The binder covers a patch where a proline-rich loop, several neighbouring loops and short stretches of strand meet on an RCK N-terminal domain-containing protein from Burkholderiales. The binder is a nanobody, numbered sequentially along its chain rather than by an antibody scheme.

Target sequence: MSQKLARIGEKKKRDEAPPPPAPILIAGSGRYGQVVGRMLRANGLEATLLDQDAEAIEGLRRFGWTVHYGDATRLDLLKTAGAAKALILVIAVDDIGQSVDIAELAREHFPQLTVVARARNVQHYYQLHALGVRHIERETFESALMSARSVLELTGIEPHAARRQAMRFRRHNIEVLEQMVPLQGDENALVAAAKLGRQQFEQQMAAERDAEESHRRARHAGWDKQDAERSS

Starting nanobody: QVQLQESGGGLVQAGGSLRLSCAASGSFTSILGMGWYRQAPGKQRELLASILRDGSPNYADSVKDRFTISRDNAKNTVYLQINSLKPEDTAVYYCNSKVLGRGRYGSEYWGQGTQVTVSS

Here is the predicted structure of the unmutated complex.
């Protein structure tokens, strides 16, 4: 498939006043998209925002954002916003249908884009995954993980240890989701895979607690803390 | 200011392979991504592959089974391995980079191109 780009490289003739090229596009400038954009800007990364809400756009421009007005599910807007020259597209829209439509457009028309997307739930995750998106963050899962981390700290787990446990849980959960991709459409196989994944993680966590207890006893005998941490 | 230097082009028989290199030099904060394009006589320049700083690649459907992009961040160099070459692959191959300059703006740079000619 040959992608036809209106121009590659230098712009020669322009009838429009487009924003400066940016390596990153963010579709949707609601709460999710703005958090992403603000963190990127704090790290010196330029992003162009796309939104349909004219008042939101005016406010964002006052804070120095490059913003395009319009519907990100339209190919012509993505082209005008610089999708052909960008490297990363963040899909941050609330609507699942629009999210999937934007991902399809990116796959078909802008193969150089790496897509990063919010997912509203597990089904939305699999829809995006089927379109080739590999950087998918489930918003409810991530929030719940942060709440669980807070509870661990309140029960006395050291903050850095609570963070490590949350990251391990997250990694395992994603591994299980990936194992379940080829099982879509087979409900019994999905249930079995989920049960197995849960059992494996619980066994790993129990083994780690036992190992830490053994190393704590060894530290009474003169072993330092760093050796205990390596036994995870 | 970034300069891109392509190398590795040349004449090759159909079915052969070439490895193109693109080294970036100059003054910049970081290279966020690099890519390879080609332009055959009388045709529009087309994207072939791109790669982010972490090594994440993207490919045009037309080449994804035959071309492989990789990068060496320490050398700011990107490679395009092009296999099973066909006469239709004859073109000038261009390297592109997107870099952070000072401030918040990203900048785009192009190399001079390297000719690949595939004989039947």
């Amino acid at each position: 498939m040959s992608q036809k780009l209106a121009r590659i490289g230098e712009k020669k003739k322009r009838d429009e006043a487009p924003p400066p090229p940016a390596p990153i596009l963010i579709a949707g400038s609601g709460r999710y998209g703005q958090v992403v954009g603000r963190m990127l800007r704090a790290n010196g990364l330029e992003a162009t925002l796309l939104d349909q809400d004219a008042e939101a756009i005016e406010g964002l421009r006052r804070f120095g954002w490059t913003v395009h007005y319009g519907d990100a599910t339209r190919l012509d807007l993505l082209k005008t916003a610089g999708a052909a020259k960008a490297l990363i597209l963040v899909i941050a829209v609330d609507d699942i249908g629009q999210s999937v439509d934007i991902a399809e457009l990116a796959r078909e028309h802008f193969p150089q884009l790496t897509v990063v997307a919010r997912a509203r739930n597990v089904q939305h995750y699999y829809q995006l995954h089927a379109l080739g998106v590999r950087h998918i963050e489930r918003e409810t899962f991530e929030s719940a993980l942060m709440s669980a981390r807070s509870v661990l700290e309140l029960t006395g787990i050291e903050p850095h240890a609570a963070r490590r446990q949350a990251m391990r849980f997250r990694r395992h959960n994603i591994e299980v989701l990936e194992q379940m991709v080829p099982l879509q459409g087979d409900e019994n196989a999905l249930v079995a895979a989920a049960k197995l994944g849960r059992q494996q993680f619980e066994q790993q966590m129990a083994a780690e607690r036992d190992a830490e207890e053994s190393h704590r006893r060894a530290r009474h005998a003169g072993w330092d803390k760093q050796d205990a941490e390596r036994s995870s | 200011q970034v300069q891109l230097q392509e190398s590795g082009g040349g004449l090759v028989q159909a079915g052969g392979s070439l490895r193109l290199s693109c080294a970036a030099s100059g003054s910049f904060t970081s290279i966020l991504g690099m890519g390879w394009y080609r332009q055959a006589p009388g045709k529009q320049r087309e994207l072939l592959a791109s790669i982010l700083r972490d090594g994440s690649p993207n490919y045009a459907d037309s080449v994804k089974d035959r071309f492989t992009i990789s990068r060496d961040n320490a050398k700011n160099t990107v490679y395009l391995q092009i296999n099973s070459l066909k006469p239709e692959d004859t073109a000038v191959y261009y390297c592109n980079s997107k870099v952070l300059g000072r401030g918040r703006y990203g900048s785009e740079y192009w190399g001079q191109g390297t000719q690949v000619t595939v004989s039947s």

All structures and outcomes here are computed, not measured. Each variant is made from and compared with the template, the best design so far.

What happens with L32→I/K98→G? In CDR1, L32 rests against target P23, while K98 in CDR3 lies along target K85 and L87 and hydrogen-bonds to the K85 backbone. The pair is predicted to be damaging. No reliable binding arrangement emerges, perhaps because glycine gives up the lysine's packing, though the reshaped side chain at 32 may also matter.

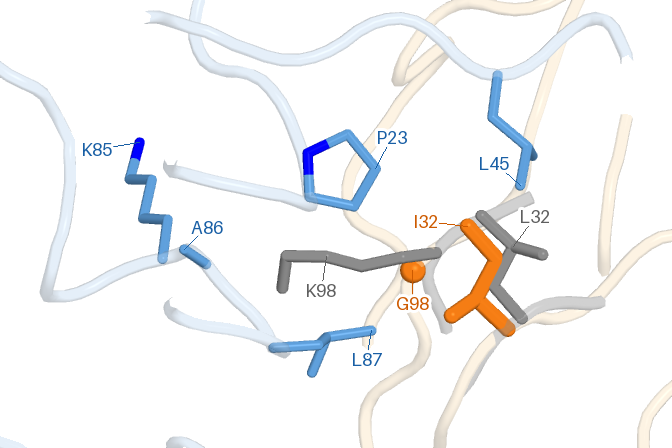
L32→I/K98→G is shown near target P23, K85 and L87, with old side chains gray, new ones orange and target residues blue. Here and below, any dashes link polar atoms that lie close in one sampled model; the text goes by what most predictions agree on, which may be fewer bonds.

How does K98→M/G106→L fare? It replaces the same lysine and a CDR3 glycine that grazes target P21 and P23. The modelled interface deteriorates. The nanobody cannot be placed with confidence, so there are no contacts to explain why.

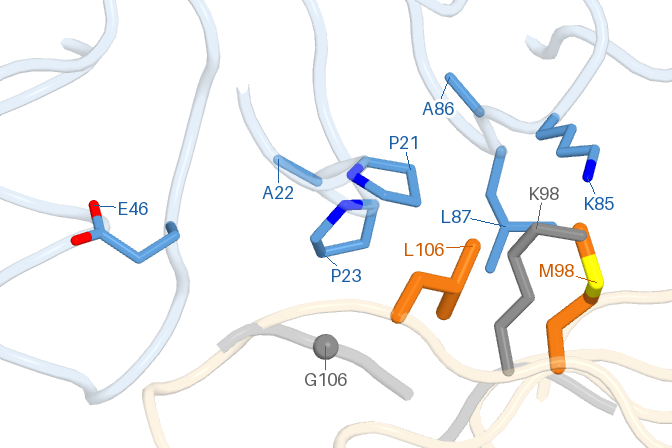
K98→M/G106→L appears beside target P21, P23, K85 and L87.

What about N58→Y/K98→V? Alongside the lysine, this changes N58 in CDR2, which sits against target Q112 and hydrogen-bonds to its backbone and to target T114. The changes are predicted to destabilize the complex. The pose is uncertain; a bulky tyrosine probably cannot reproduce asparagine's hydrogen bonds, but either change could be responsible.

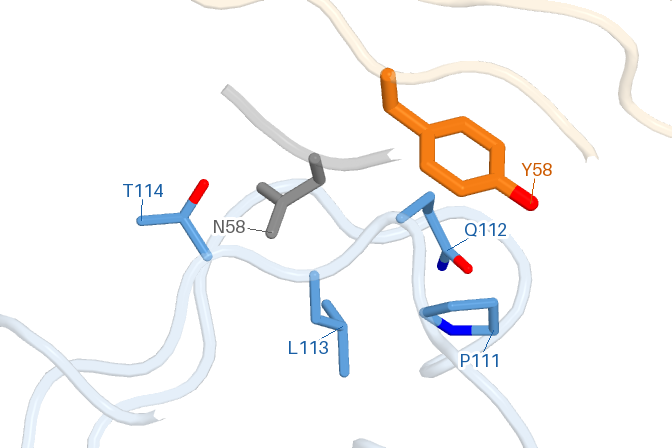
N58→Y is drawn with target P111, Q112, L113 and T114.

What follows from G33→W/Y105→T? G33 in CDR1 just reaches target L87, and Y105 in CDR3 leans on target P20 and E46. This variant is predicted to be damaging, and it finds no convincing pose. Tryptophan may be too large for its space, or threonine too small to replace the ring.

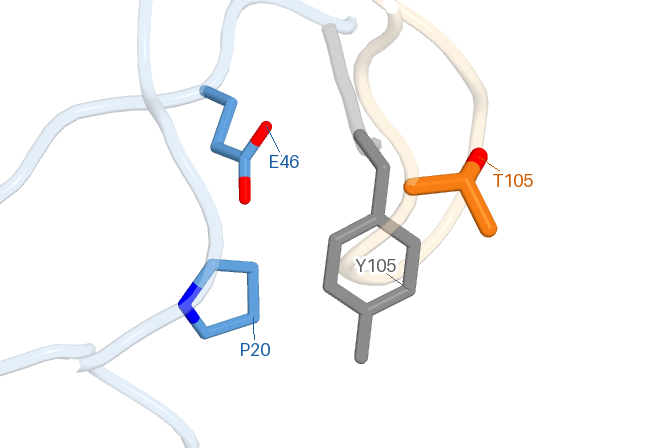
Y105→T is overlaid on the template's pose, near target P20 and E46.

How does the complex respond to L52→I/R104→K? L52 in CDR2 nestles among target L87, I88 and T114, while R104 in CDR3 sits near the similarly charged target R41. The modelled interface deteriorates, leaving no dependable placement. Isoleucine's earlier branching may fit poorly, and lysine keeps the positive charge.

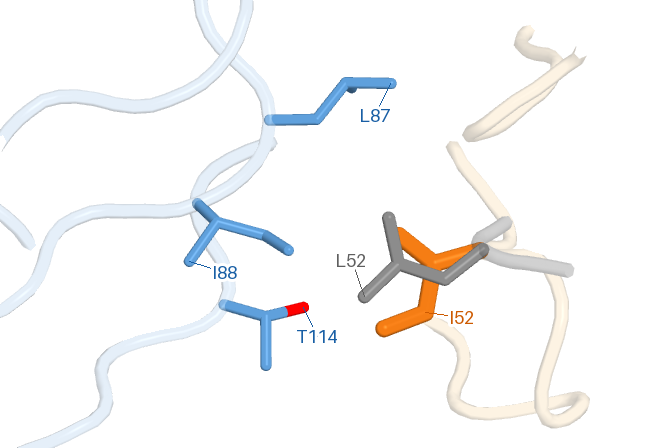
L52→I is shown among target L87, I88 and T114.

What does G33→A/S107→E do? G33 skims target L87, and S107 in CDR3 has no lasting target contact. Together the changes are predicted to destabilize the complex. The binding geometry is unresolved and the cause unclear.

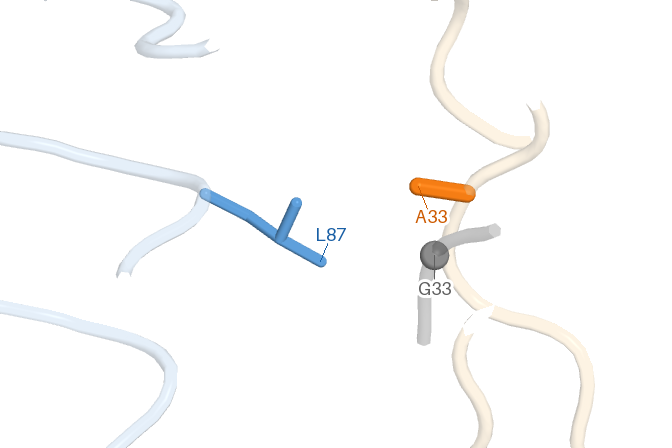
G33→A appears next to target L87.

What comes of D54→G/G106→L? D54 in CDR2 makes no consistent target contact, and G106 only brushes target P21 and P23. The modelled interface improves, and this variant replaces the starting design as the template. L106 packs against target A22, P23 and L87 and forms a main-chain hydrogen bond with target P21, although binder S50 loses its bond to the target Q112 backbone. Leucine plausibly fills a hydrophobic gap, but its effect cannot be separated from that of D54→G.

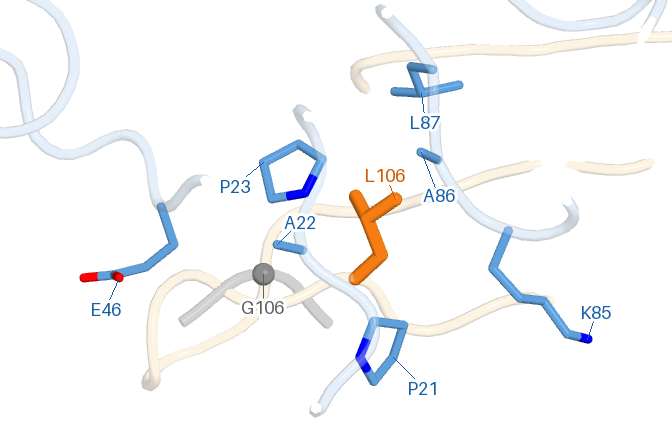
G106→L is drawn with target P21, A22, P23 and L87.

Where does G33→N/K98→M lead? G33 lightly touches target L87, and K98 still packs against target K85 and L87 while bonding to the K85 backbone. The pair is predicted to be tolerated, with no clear gain, so the template stays. N33 now rests on L87, and M98 keeps the packing without the hydrogen bond. A gain and a loss may be cancelling out.

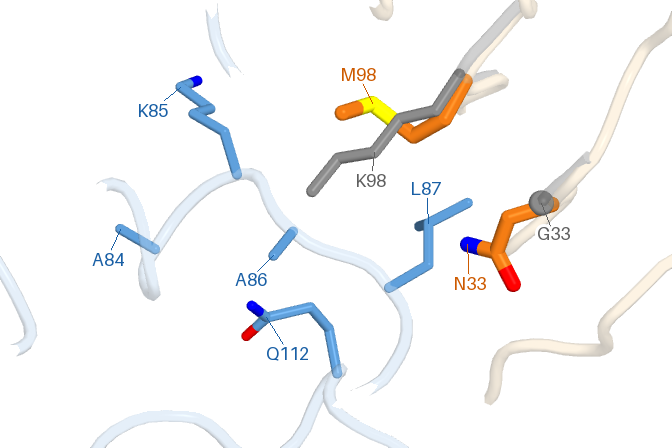
G33→N/K98→M is shown near target K85, L87 and Q112.

How about G33→E/S56→T? G33 sits at the edge of target L87, and S56 in CDR2 grazes target T114 and H135. The combination is predicted to be damaging. E33 packs against L87, while T56 remains as peripheral as serine. A charge beside a hydrophobic side chain may cost more than the packing repays, though T56 could share the blame.

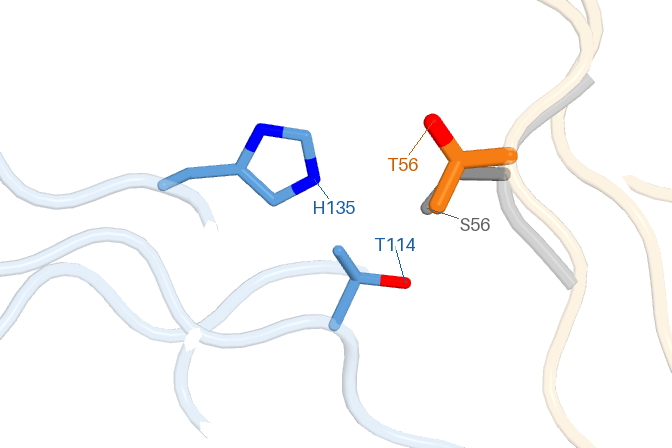
S56→T appears beside target T114 and H135.

What is the effect of K98→M/S107→E? The lysine contacts target K85 and L87, whereas the serine has no steady partner. These changes are predicted to stabilize the complex, and both enter the template. M98 lies against K85 and L87, and E107 gains no persistent contact. Making CDR3 less positive may suit the nearby target K85, but neither change is isolated. Both appeared in unsuccessful pairs on the starting design, which suggests that context matters.

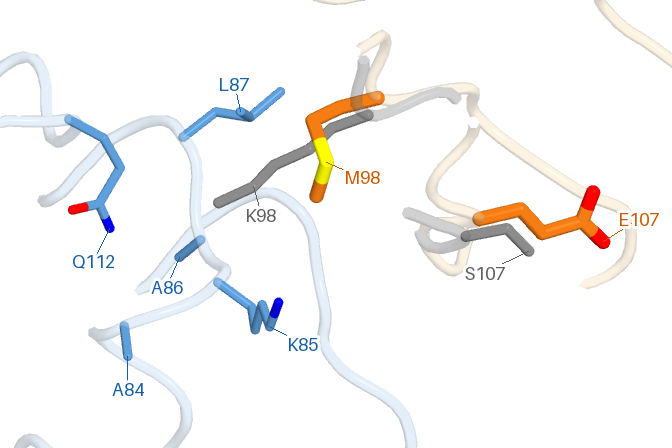
K98→M/S107→E is drawn with target K85, L87 and Q112.

What does L32→D do alone? In the template, L32 touches target P23 and L87. The modelled interface deteriorates sharply, and no trustworthy pose remains. Aspartate is costly to remove from water, and these nonpolar neighbours probably offer its charge no compensation.

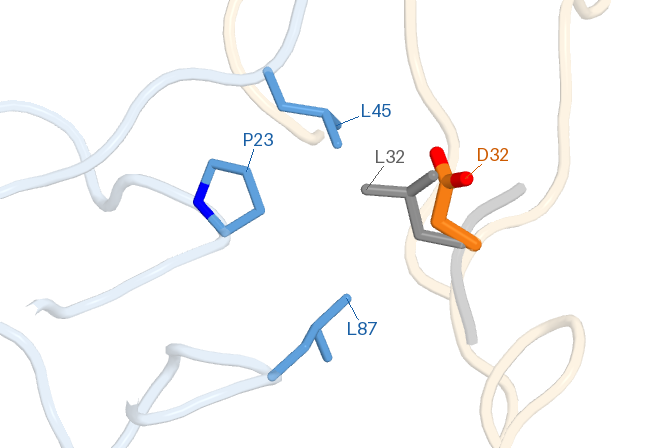
L32→D is overlaid on the template's pose, near target P23, L45 and L87.

How does Y105→E turn out? The tyrosine now lies against target P20, A22 and E46. The change is predicted to be severely damaging, with the nanobody's position left uncertain. Glutamate probably sacrifices the ring's packing and may also repel target E46.

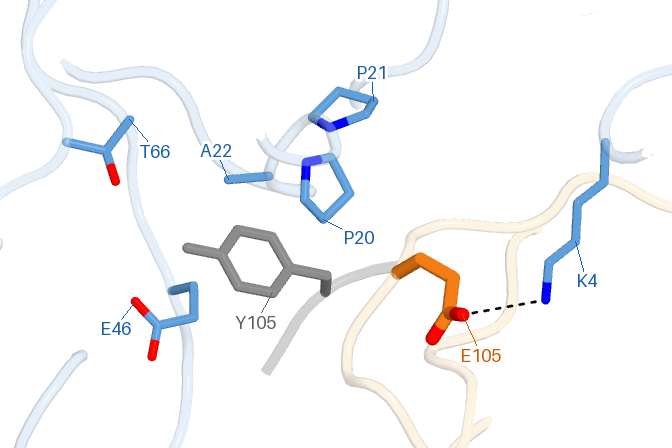
Y105→E is shown with target P20, A22 and E46.

What results from S56→V/R104→G? S56 brushes target T114 and H135, while R104 runs along target G44, L45 and E46, close to target R41. The pair is predicted to be advantageous and is carried forward. V56 makes no stable contact, but the G104 backbone hydrogen-bonds to that of target E46. Glycine may relieve charge repulsion and let the loop settle closer, although a contribution from valine cannot be excluded.

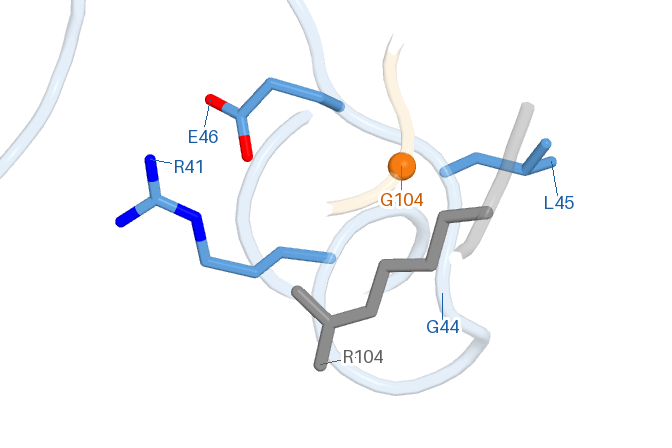
R104→G appears near target R41, G44, L45 and E46.

What happens under L52→M/G103→A? L52 contacts target L87, I88 and T114, and G103 in CDR3 just reaches target E46. The variant is predicted to destabilize the complex greatly, and it has no reliable pose. As with isoleucine, methionine may miss a fit that depends on leucine's shape. Alternatively, alanine may restrict a bend that needs glycine.

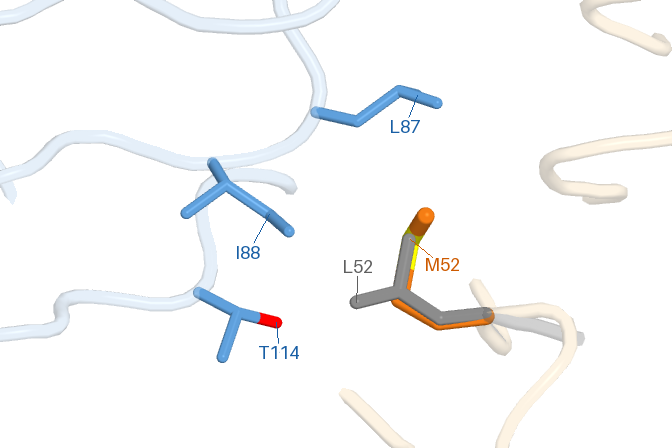
L52→M is overlaid on the template's pose, among target L87, I88 and T114.

How does Y105→M compare with the template? It replaces the ring resting on target P20, A22 and E46 with a flexible, uncharged chain. The modelled interface deteriorates badly, and the placement becomes doubtful. Since glutamate also fares poorly here, as does the variant carrying threonine, the likeliest common cause is the loss of tyrosine's broad aromatic surface.

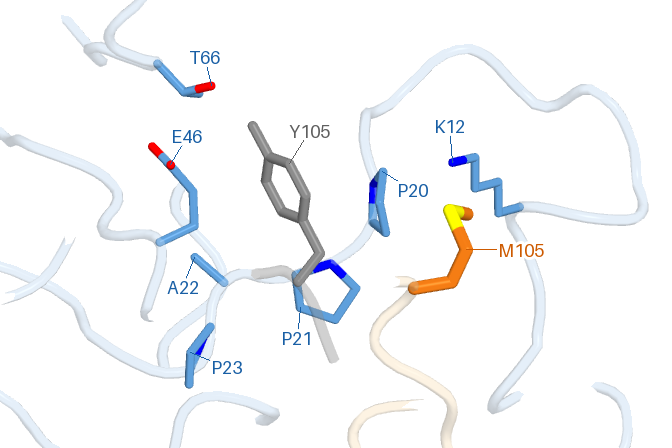
Y105→M is overlaid on the template's pose, beside target P20, A22 and E46.

What does G33→N do by itself? The glycine makes only glancing contact with target L87. The change is predicted to be advantageous and joins the template. N33 packs against L87, suggesting room for a modest, neutral side chain. Earlier variants with tryptophan, alanine or glutamate here all carried another change, so they only hint at limits on size and charge.

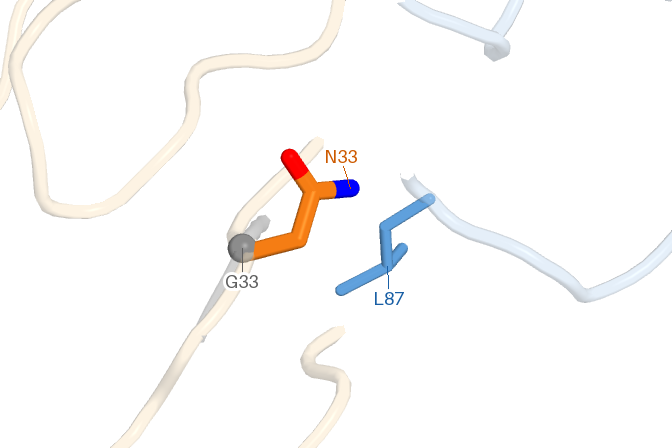
G33→N is drawn next to target L87.

The best design overall carries G33→N/D54→G/S56→V/K98→M/R104→G/G106→L/S107→E. Its interface is confidently modelled and is predicted to be far better than the starting one.

Final nanobody: QVQLQESGGGLVQAGGSLRLSCAASGSFTSILNMGWYRQAPGKQRELLASILRGGVPNYADSVKDRFTISRDNAKNTVYLQINSLKPEDTAVYYCNSMVLGRGGYLEEYWGQGTQVTVSS

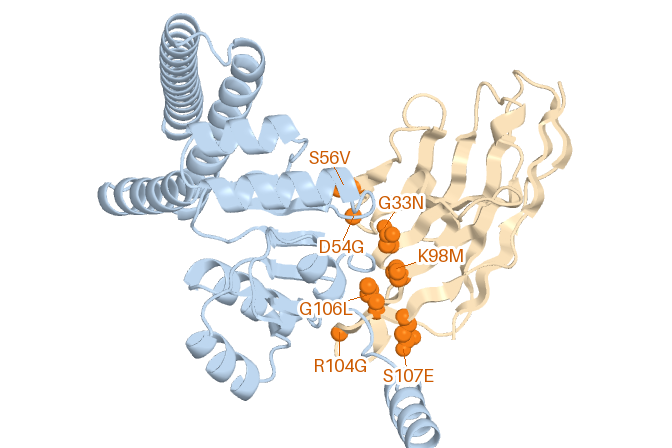
The whole final complex shows the target in pale blue and the binder in pale orange, with side chains that differ from the start as orange spheres.

Against this target, the predictions favor surrounding target L87 with uncharged side chains: binder L32, N33, L52, M98 and L106. They also favor a CDR3 whose backbone bonds to the target, with G104 meeting target E46, L106 meeting target P21, and the aromatic Y105 between them against the proline-rich loop. The best design keeps the hydrogen bonds of binder N58 to target Q112 and T114. Other binder contacts persist but are untested: L47 on target P111 and Q112, L100 on target L45, and the salt bridge from E108 to target K85.

Single changes give the firmest predictions: choose asparagine over glycine at binder position 33, keep tyrosine at 105, and avoid aspartate at 32. Paired changes argue more tentatively against replacing binder L52, N58 or G103, against great bulk or negative charge at 33, against short side chains at 98, and against positive charge near target R41.